# A nanobody against a PilZ domain-containing protein

An arginine on a β-strand is the only basic residue in the binding site of this target, a PilZ domain-containing protein from unclassified Acidobacteriota. The rest of the site mixes acidic, polar and hydrophobic side chains. Every complex described here is a computed model, and every outcome is a prediction drawn from those models, with nothing measured.

Target sequence: MHNSEGRFIRSGFHRASRYPFAASIELTDVQSDRLLSARTTNLGLFGCYVHTTGPFPAGTKVSLRITHGGTSVAALGKVAHCNQNSGMGIAFTSIEPLSKAILEKWLASLRTG

Starting nanobody (VHH, 123 residues): QVQLVESGGGLVQAGGSLRLSCAASGRTFSTYAMGWFRQAPGKERESVAAISGFSGKTHYADSVKGRFTISRDNSKNTVYLQMNSLKPEDTAVYYCAAAIGGGRLRPSWYDYWGQGTQVTVSS

The predicted pose of the binder on its target:
């Protein structure tokens, strides 16, 4: 879900909103320990998009850390889709408890300005 | 939340050995990378060793390679640091740390920290 007219895919009480958001991200393929350093292009409560020419394959389980403004959000996730020319979409599967408040603060500031 | 408690520190003569333990409680231990760090008085905290959660890959600072071994026992939620051939410059407070993901030799990677255990190596 995005700032364009929303894509309604699944029932639920909330549409997932994504906001333009450029930040450093470090990802690890949890099985191989392969590292990828890149930048996000958007962020929402349940995921982000990562710009890279070397995305992990769809289905890859990852750990990640997004750093913005001196704070970080850490999460486990999965590559939901990838495109070798643009990057990969990450669905968060578990967000560190300390990161939840940070993520919500980042998103609140993106909604207001 | 992850709570971390180090143990096994003490006084040892140069050339001796010591094994540190770090017991973790709380969330699923196997999803966490674990690291050992140390800080001597008046010095910055430095990385010692790290071990990834899922892969079990290990990483060591150059100053300890060949002397120290990090290992983990996921059934006991415990990470260990076996320290051999100890030198006076190994004297420090040793800290255990945890983060989701792969192990890193970088303190800013870790979200959870123990209170530390003192290791003193006499010459």
């Amino acid at each position: 879900m995005h700032n364009s007219e929303g894509r309604f895919i699944r029932s639920g009480f909330h549409r997932a909103s994504r906001y333009p958001f450029a930040a450093s991200i470090e990802l690890t393929d949890v099985q191989s320990d392969r590292l990828l350093s890149a930048r996000t292009t958007n962020l929402g409560l349940f995921g982000c998009y990562v710009h890279t020419t070397g995305p992990f394959p769809a289905g890859t389980k990852v750990s990640l850390r997004i750093t913005h403004g001196g704070t970080s959000v850490a999460a486990l996730g999965k590559v939901a889709h990838c495109n070798q020319n643009s990057g990969m979409g990450i669905a968060f599967t578990s967000i560190e408890p300390l990161s939840k408040a940070i993520l919500e603060k980042w998103l609140a500031s993106l909604r207001t300005g | 939340q992850v709570q971390l408690v180090e143990s096994g520190g003490g006084l040892v003569q140069a050339g001796g050995s010591l094994r540190l333990s770090c017991a973790a409680s709380g969330r699923t231990f196997s999803t966490y990378a674990m690291g050992w760090f140390r800080q001597a008085p008046g010095k910055e905290r430095e990385s010692v060793a790290a071990i990834s959660g899922f892969s079990g890959k290990t990483h060591y600072a150059d100053s300890v390679k060949g002397r120290f071994t990090i290992s983990r026992d996921n059934s006991k939620n415990t990470v260990y640091l076996q320290m051999n051939s100890l030198k006076p410059e190994d004297t420090a407070v040793y800290y255990c740390a945890a983060a989701i993901g792969g192990g890193r030799l970088r303190p800013s990677w870790y979200d959870y920290w123990g209170q530390g255990t003192q290791v003193t190596v006499s010459s």

Numbering runs sequentially along each chain and follows no antibody scheme. Each step makes one substitution in the running best, which is initially the starting nanobody.

## CDR3 and the target's E26

Step 1. Once R106P is made, the binder is predicted to grip the target more loosely than the running best does. In CDR3, R106 forms a salt bridge with target E26, whereas proline finds no lasting partner. Binder W109 also loses touch with target E26, and binder Y112 with target L98. The missing charge is a likely cause, though proline may also distort the loop. R106 stays.

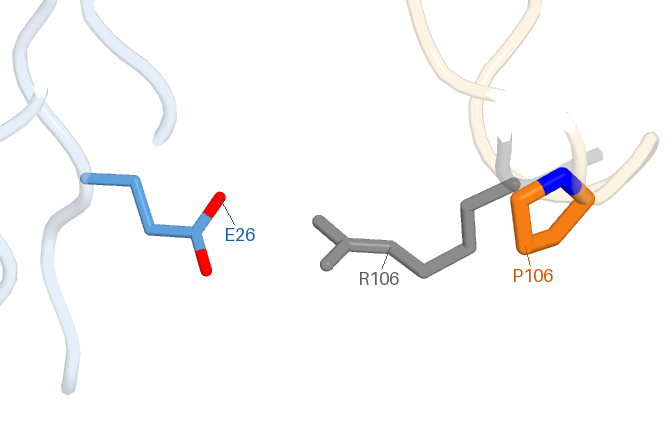
R106P beside target E26, with the old side chain in gray, the new one in orange and target residues in blue. These views use one predicted model apiece and draw its polar contacts as dashes; only those that persist from model to model count as bonds in the text.

## CDR2 and the target's D33

Step 2. S52E in the binder leaves predicted binding about as it is. The serine's hydrogen bond to target D33 gives way to a close pairing of negative charges. Elsewhere, binder K57 gains a salt bridge to D33 and binder I100 meets target A74. Binder R104 trades target T28 and L35 for a hydrogen bond to the D33 backbone, while binder Y112 leaves target L98. These gains and losses may cancel, and the substitution is not kept.

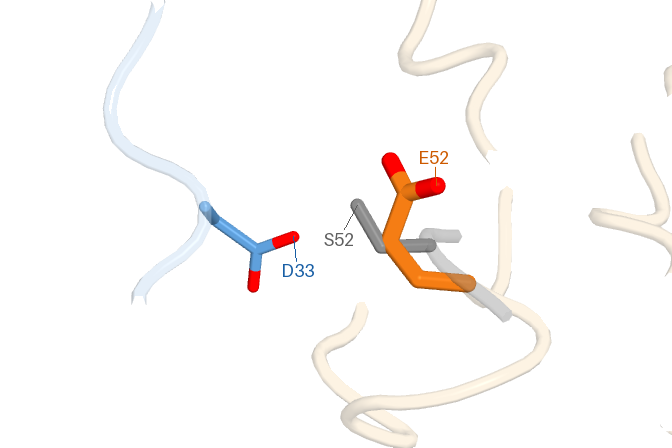
S52E shown with target D33.

Step 3. S52D makes the binder bind far worse in the prediction. Serine's hydroxyl, which bonds to target D33, is replaced by a carboxylate, and the variant cannot be placed reliably on the target. Aspartate is shorter than glutamate and may be less able to steer its charge away from D33, but there are no dependable contacts to confirm this. S52 stays.

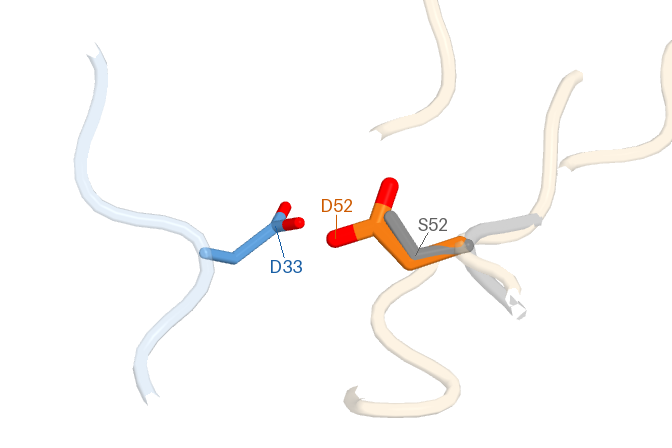
S52D laid onto the earlier design's pose, next to target D33.

## CDR3 along the target's strands

Step 4. With G101N in place, the binder is expected to hold the target more loosely than the running best does. The glycine only grazes target S63, and the asparagine variant has no trustworthy bound arrangement. The loop may need glycine's small size or backbone freedom here, so a faint contact need not mean a free position. G101 stays.

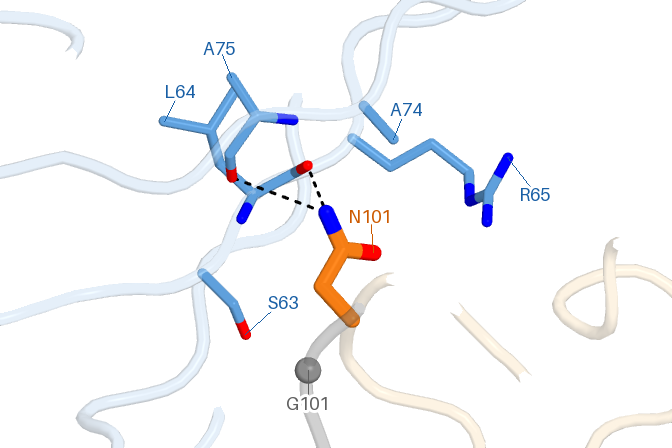
G101N with target S63, L64, R65, A74 and A75.

Step 5. W109L in the binder weakens predicted binding. Tryptophan lies against target E26 and R65 and makes a backbone hydrogen bond to R65. Leucine preserves the interactions with R65 but does not reach E26. Binder R104 also loses its hydrogen bond to target T28, while binder I100 picks up target A74. These changes do not establish whether the cost comes from the missing ring or from the shifts around it. W109 stays.

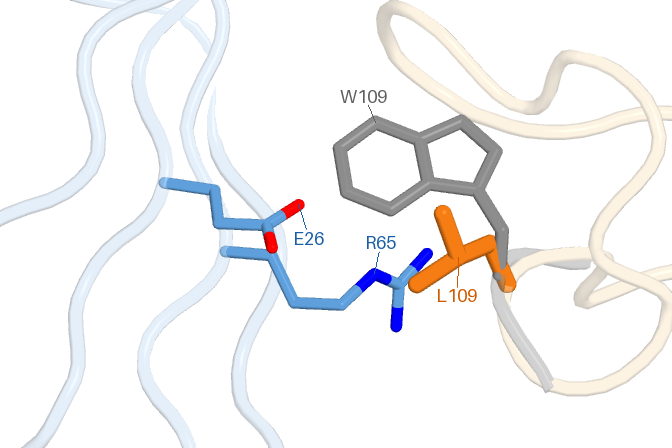
W109L with target E26 and R65.

Step 6. I100L makes the binder bind better in the model. Isoleucine touches target L76 and E96, while leucine settles against target A75 and L76, and binder G102 gains a backbone hydrogen bond to target S63. Moving the side chain's branch away from the backbone may let CDR3 sit more snugly along the strands while keeping a nonpolar group on a nonpolar patch. The I100L design becomes the running best.

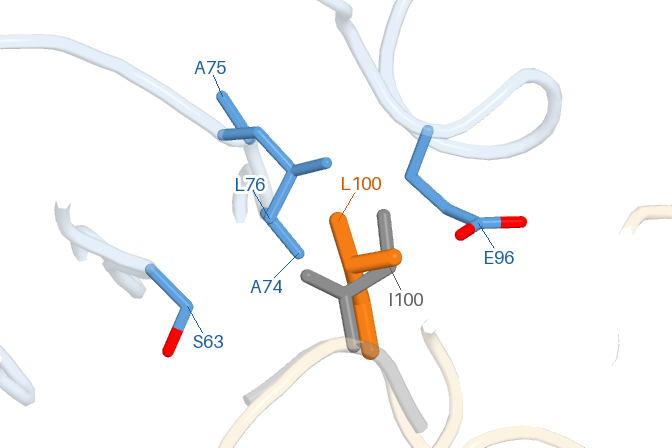
I100L among target S63, A74, A75, L76 and E96.

## The end of CDR3 and the target's E96 and L98

Step 7. Once Y112F is made, the modelled grip is looser than that of the running best. Tyrosine hydrogen-bonds to target E96 and rests against both E96 and L98. Phenylalanine lacks only the hydroxyl, yet keeps no stable contact, which suggests that the hydrogen bond holds the ring in place. A new contact between binder T31 and target L76 does not make up the loss, and Y112 stays.

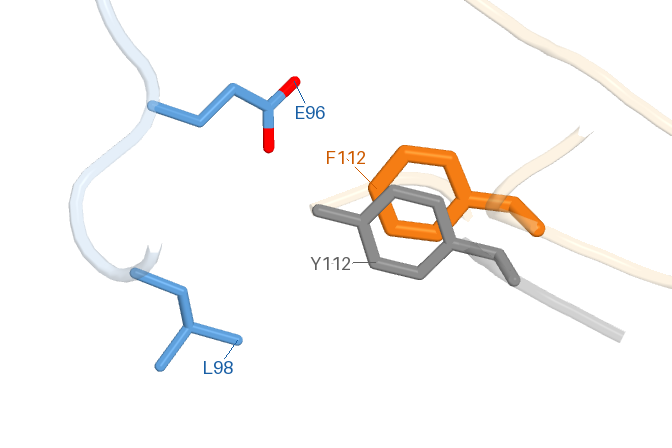
Y112F with target E96 and L98.

Step 8. Y112I in the binder greatly weakens predicted binding. Isoleucine likewise gives up target E96 and L98, and binder T31 again meets target L76. This time the losses spread, as binder R27, F54 and K57 part from target P97, L76 and D33, respectively. Removing the ring as well as the hydroxyl may change how the whole nanobody sits. Y112 is retained.

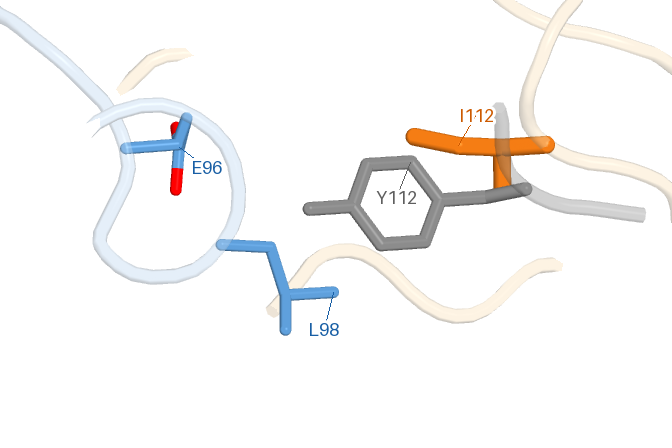
Y112I with target E96 and L98.

## CDR3 around the target's E26, T28 and R65

Step 9. W109D makes no clear difference to computed binding. Aspartate loses the tryptophan's packing against target E26 and R65 and brings a negative charge near E26, but the backbone hydrogen bond to R65 survives. Leucine keeps that bond too and fares worse, albeit in a design without I100L, so the contacts do not explain this tolerance. The running best keeps W109.

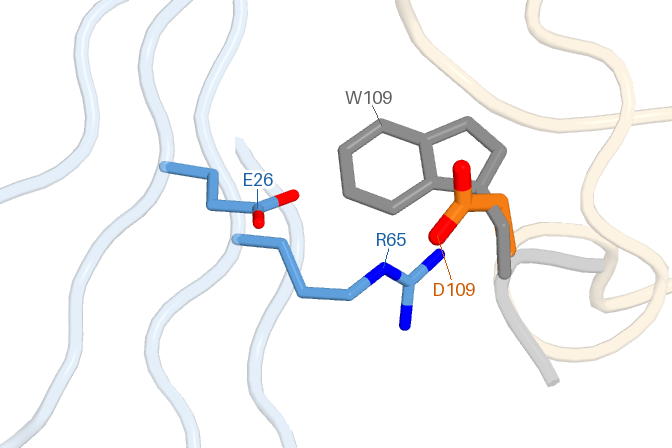
W109D with target E26 and R65.

Step 10. With R106A made, the binder is predicted to hold the target less tightly than the running best does. The salt bridge to target E26 disappears, along with binder W109's contact with E26 and binder G102's backbone bond to target S63, although binder T31 gains target L76. Alanine lacks proline's backbone constraint, so the two results together point to the loss of arginine itself. R106 stays.

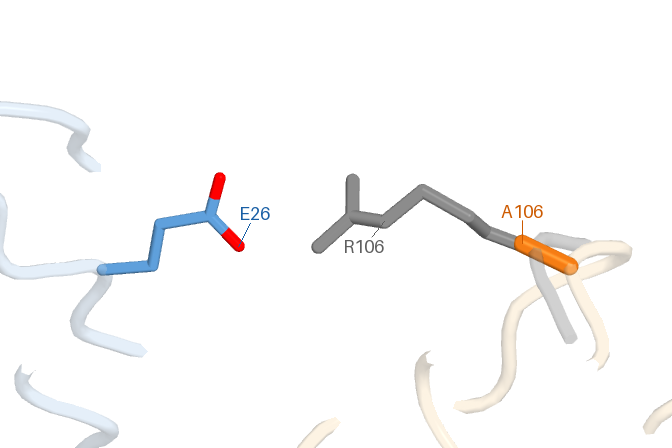
R106A beside target E26.

Step 11. R104P in the binder strengthens predicted binding. Before the substitution, R104 makes a salt bridge with target E26, hydrogen-bonds to target T28 and leans on target L35. Proline has no persistent contact, and the only addition elsewhere is an unfavorable-looking approach of binder D111 to target E96. The contacts do not account for the gain; proline might stiffen CDR3 in a useful shape. R104P is carried forward with I100L.

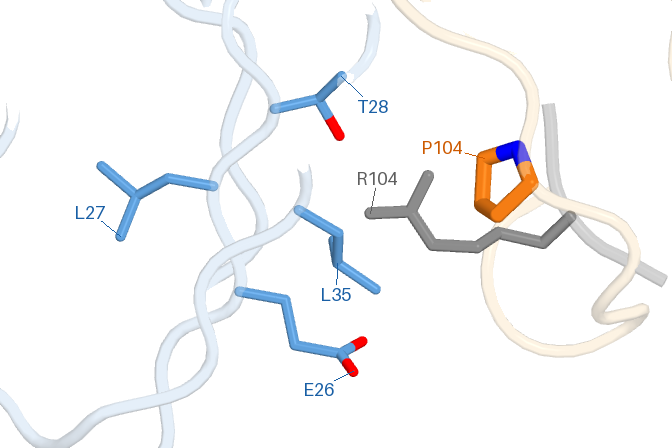
R104P with target E26, L27, T28 and L35.

## CDR1 and the target's helix

Step 12. R27L makes the binder bind better, according to the prediction. This CDR1 arginine only brushes P97 in the target's helix, and leucine makes no consistent contact at all. Nothing else is gained at the interface, so the reason for the improvement is unclear. R27L joins the running best, which is now R27L/I100L/R104P.

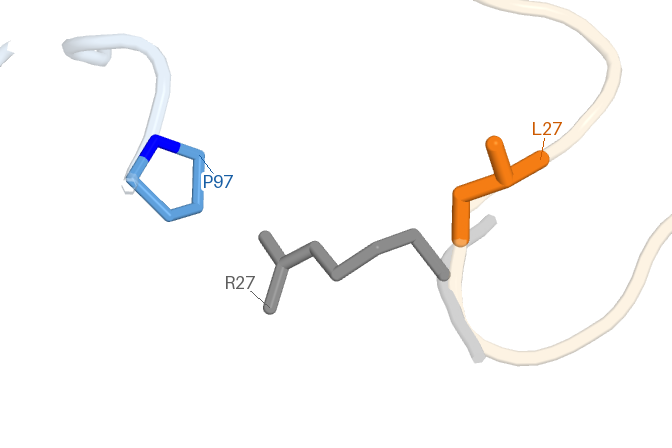
R27L near target P97.

## CDR3 and the target's L76 patch

Step 13. Once L100E is made, the binder is expected to grip far more loosely than the running best does. Leucine at this stage covers target A75, L76 and E96. Glutamate keeps L76 and adds a backbone hydrogen bond to target S63, but sets its charge close to E96. Binder P104 and W109 gain contact with target T28, and binder S108 gains a backbone bond to target R65. Against that, binder Y32 stops packing against target E96, and binder S55 and K57 lose their respective hydrogen bond and packing with target D33. A carboxylate on a nonpolar patch beside another acid probably costs more than the new contacts return. L100 stays.

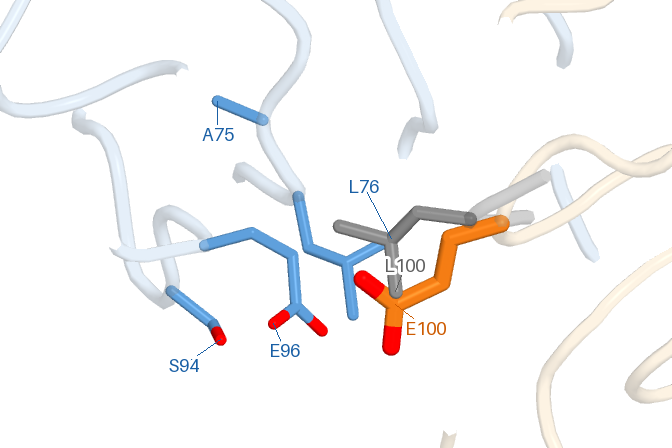
L100E with target A75, L76, S94 and E96.

## CDR2 and the target's V30 to D33 segment

Step 14. S55H in the binder weakens modelled binding. Serine hydrogen-bonds to target D33, whereas histidine lies against Q31 in the adjoining target loop. Binder S52 loses its own bond to D33 as well. The larger ring plausibly disrupts a close arrangement of small hydroxyl groups around the carboxylate. S55 stays.

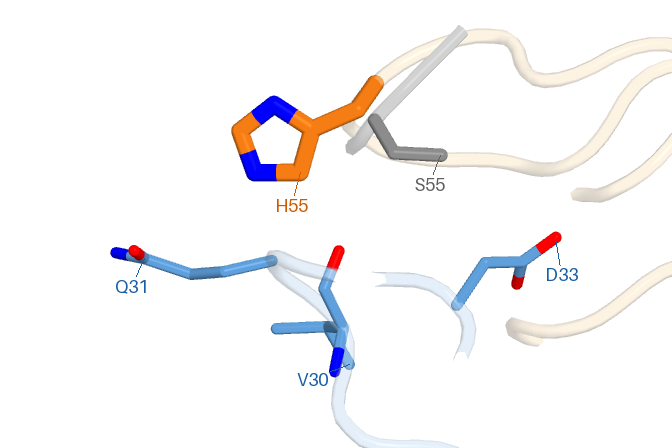
S55H with target V30, Q31 and D33.

## CDR3 between the target's S63 and E96

Step 15. G101S makes the binder bind far worse in the prediction. Glycine skims target S63 and L76, and serine adds only a glancing touch on target V30, while neighboring binder G102 loses its backbone hydrogen bond to S63. Taken with G101N, this suggests that even a small side chain disturbs the path of the loop along the strand. G101 stays.

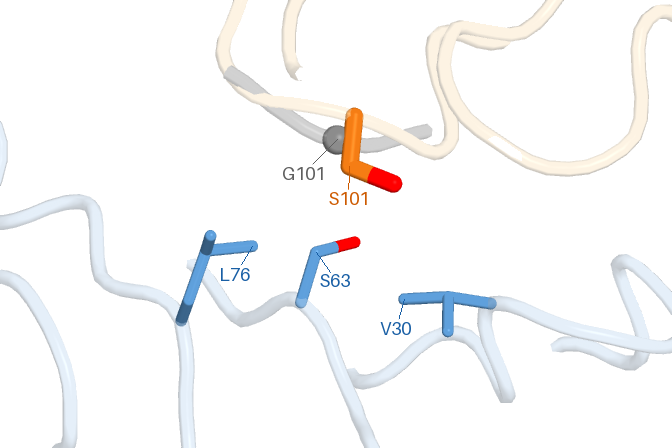
G101S with target V30, S63 and L76.

Step 16. Once L100Y is made, the binder is predicted to grip the target more tightly than the running best does. Tyrosine retains leucine's contacts with target A75, L76 and E96 and extends to A74, S94 and I95. It also hydrogen-bonds to target S94 and makes a backbone bond to target S63. Further along CDR3, S108 gains a backbone bond to target R65, and W109 hydrogen-bonds to target E26 and touches target T28. Several of these gains also appear with glutamate, so the advantage probably lies in a broad, uncharged ring that covers the patch and offers a hydroxyl at its polar edge. L100Y is kept.

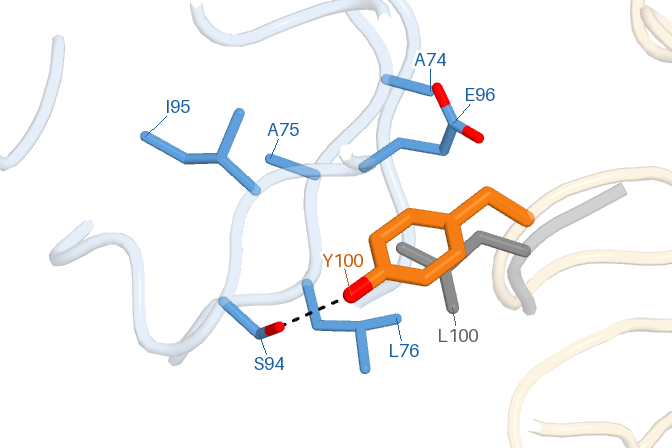
L100Y with target A74, A75, L76, S94, I95 and E96.

## The whole interface

The best design overall is R27L/I100Y/R104P relative to the start. It is predicted to bind far better than the starting nanobody, and its interface is modelled with confidence.

Final sequence: QVQLVESGGGLVQAGGSLRLSCAASGLTFSTYAMGWFRQAPGKERESVAAISGFSGKTHYADSVKGRFTISRDNSKNTVYLQMNSLKPEDTAVYYCAAAYGGGPLRPSWYDYWGQGTQVTVSS

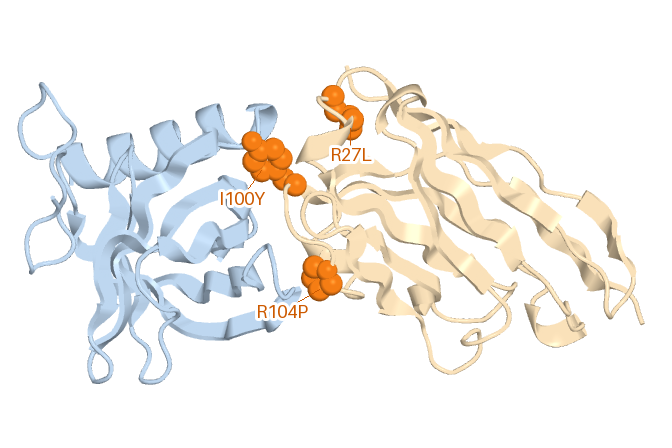
The whole final complex, with the target in pale blue, the binder in pale orange and the side chains that differ from the start as orange spheres.

The predictions favor a CDR3 that makes backbone hydrogen bonds to target S63 and R65 and covers the patch around target L76. At binder position 100 they favor an uncharged side chain with ample nonpolar surface, with tyrosine ahead of leucine and leucine ahead of isoleucine. They also favor glycine at 101, arginine at 106 to pair with target E26, and tyrosine at 112 to bond with target E96. In CDR2, serines at 52 and 55 suit target D33. Binder Y32, H59 and D111 engage target E96, D33 and R65, respectively, but no substitution tests them.

Binder P104 and L27 are favored for reasons the contacts do not reveal, and position 109 is ambiguous, tolerating aspartate in one design and disfavoring leucine in another. The predictions argue most strongly against glutamate at binder position 100, aspartate at 52, serine at 101 and isoleucine at 112. They also discourage histidine at 55, asparagine at 101, and the loss of either the R106 salt bridge or the Y112 hydroxyl.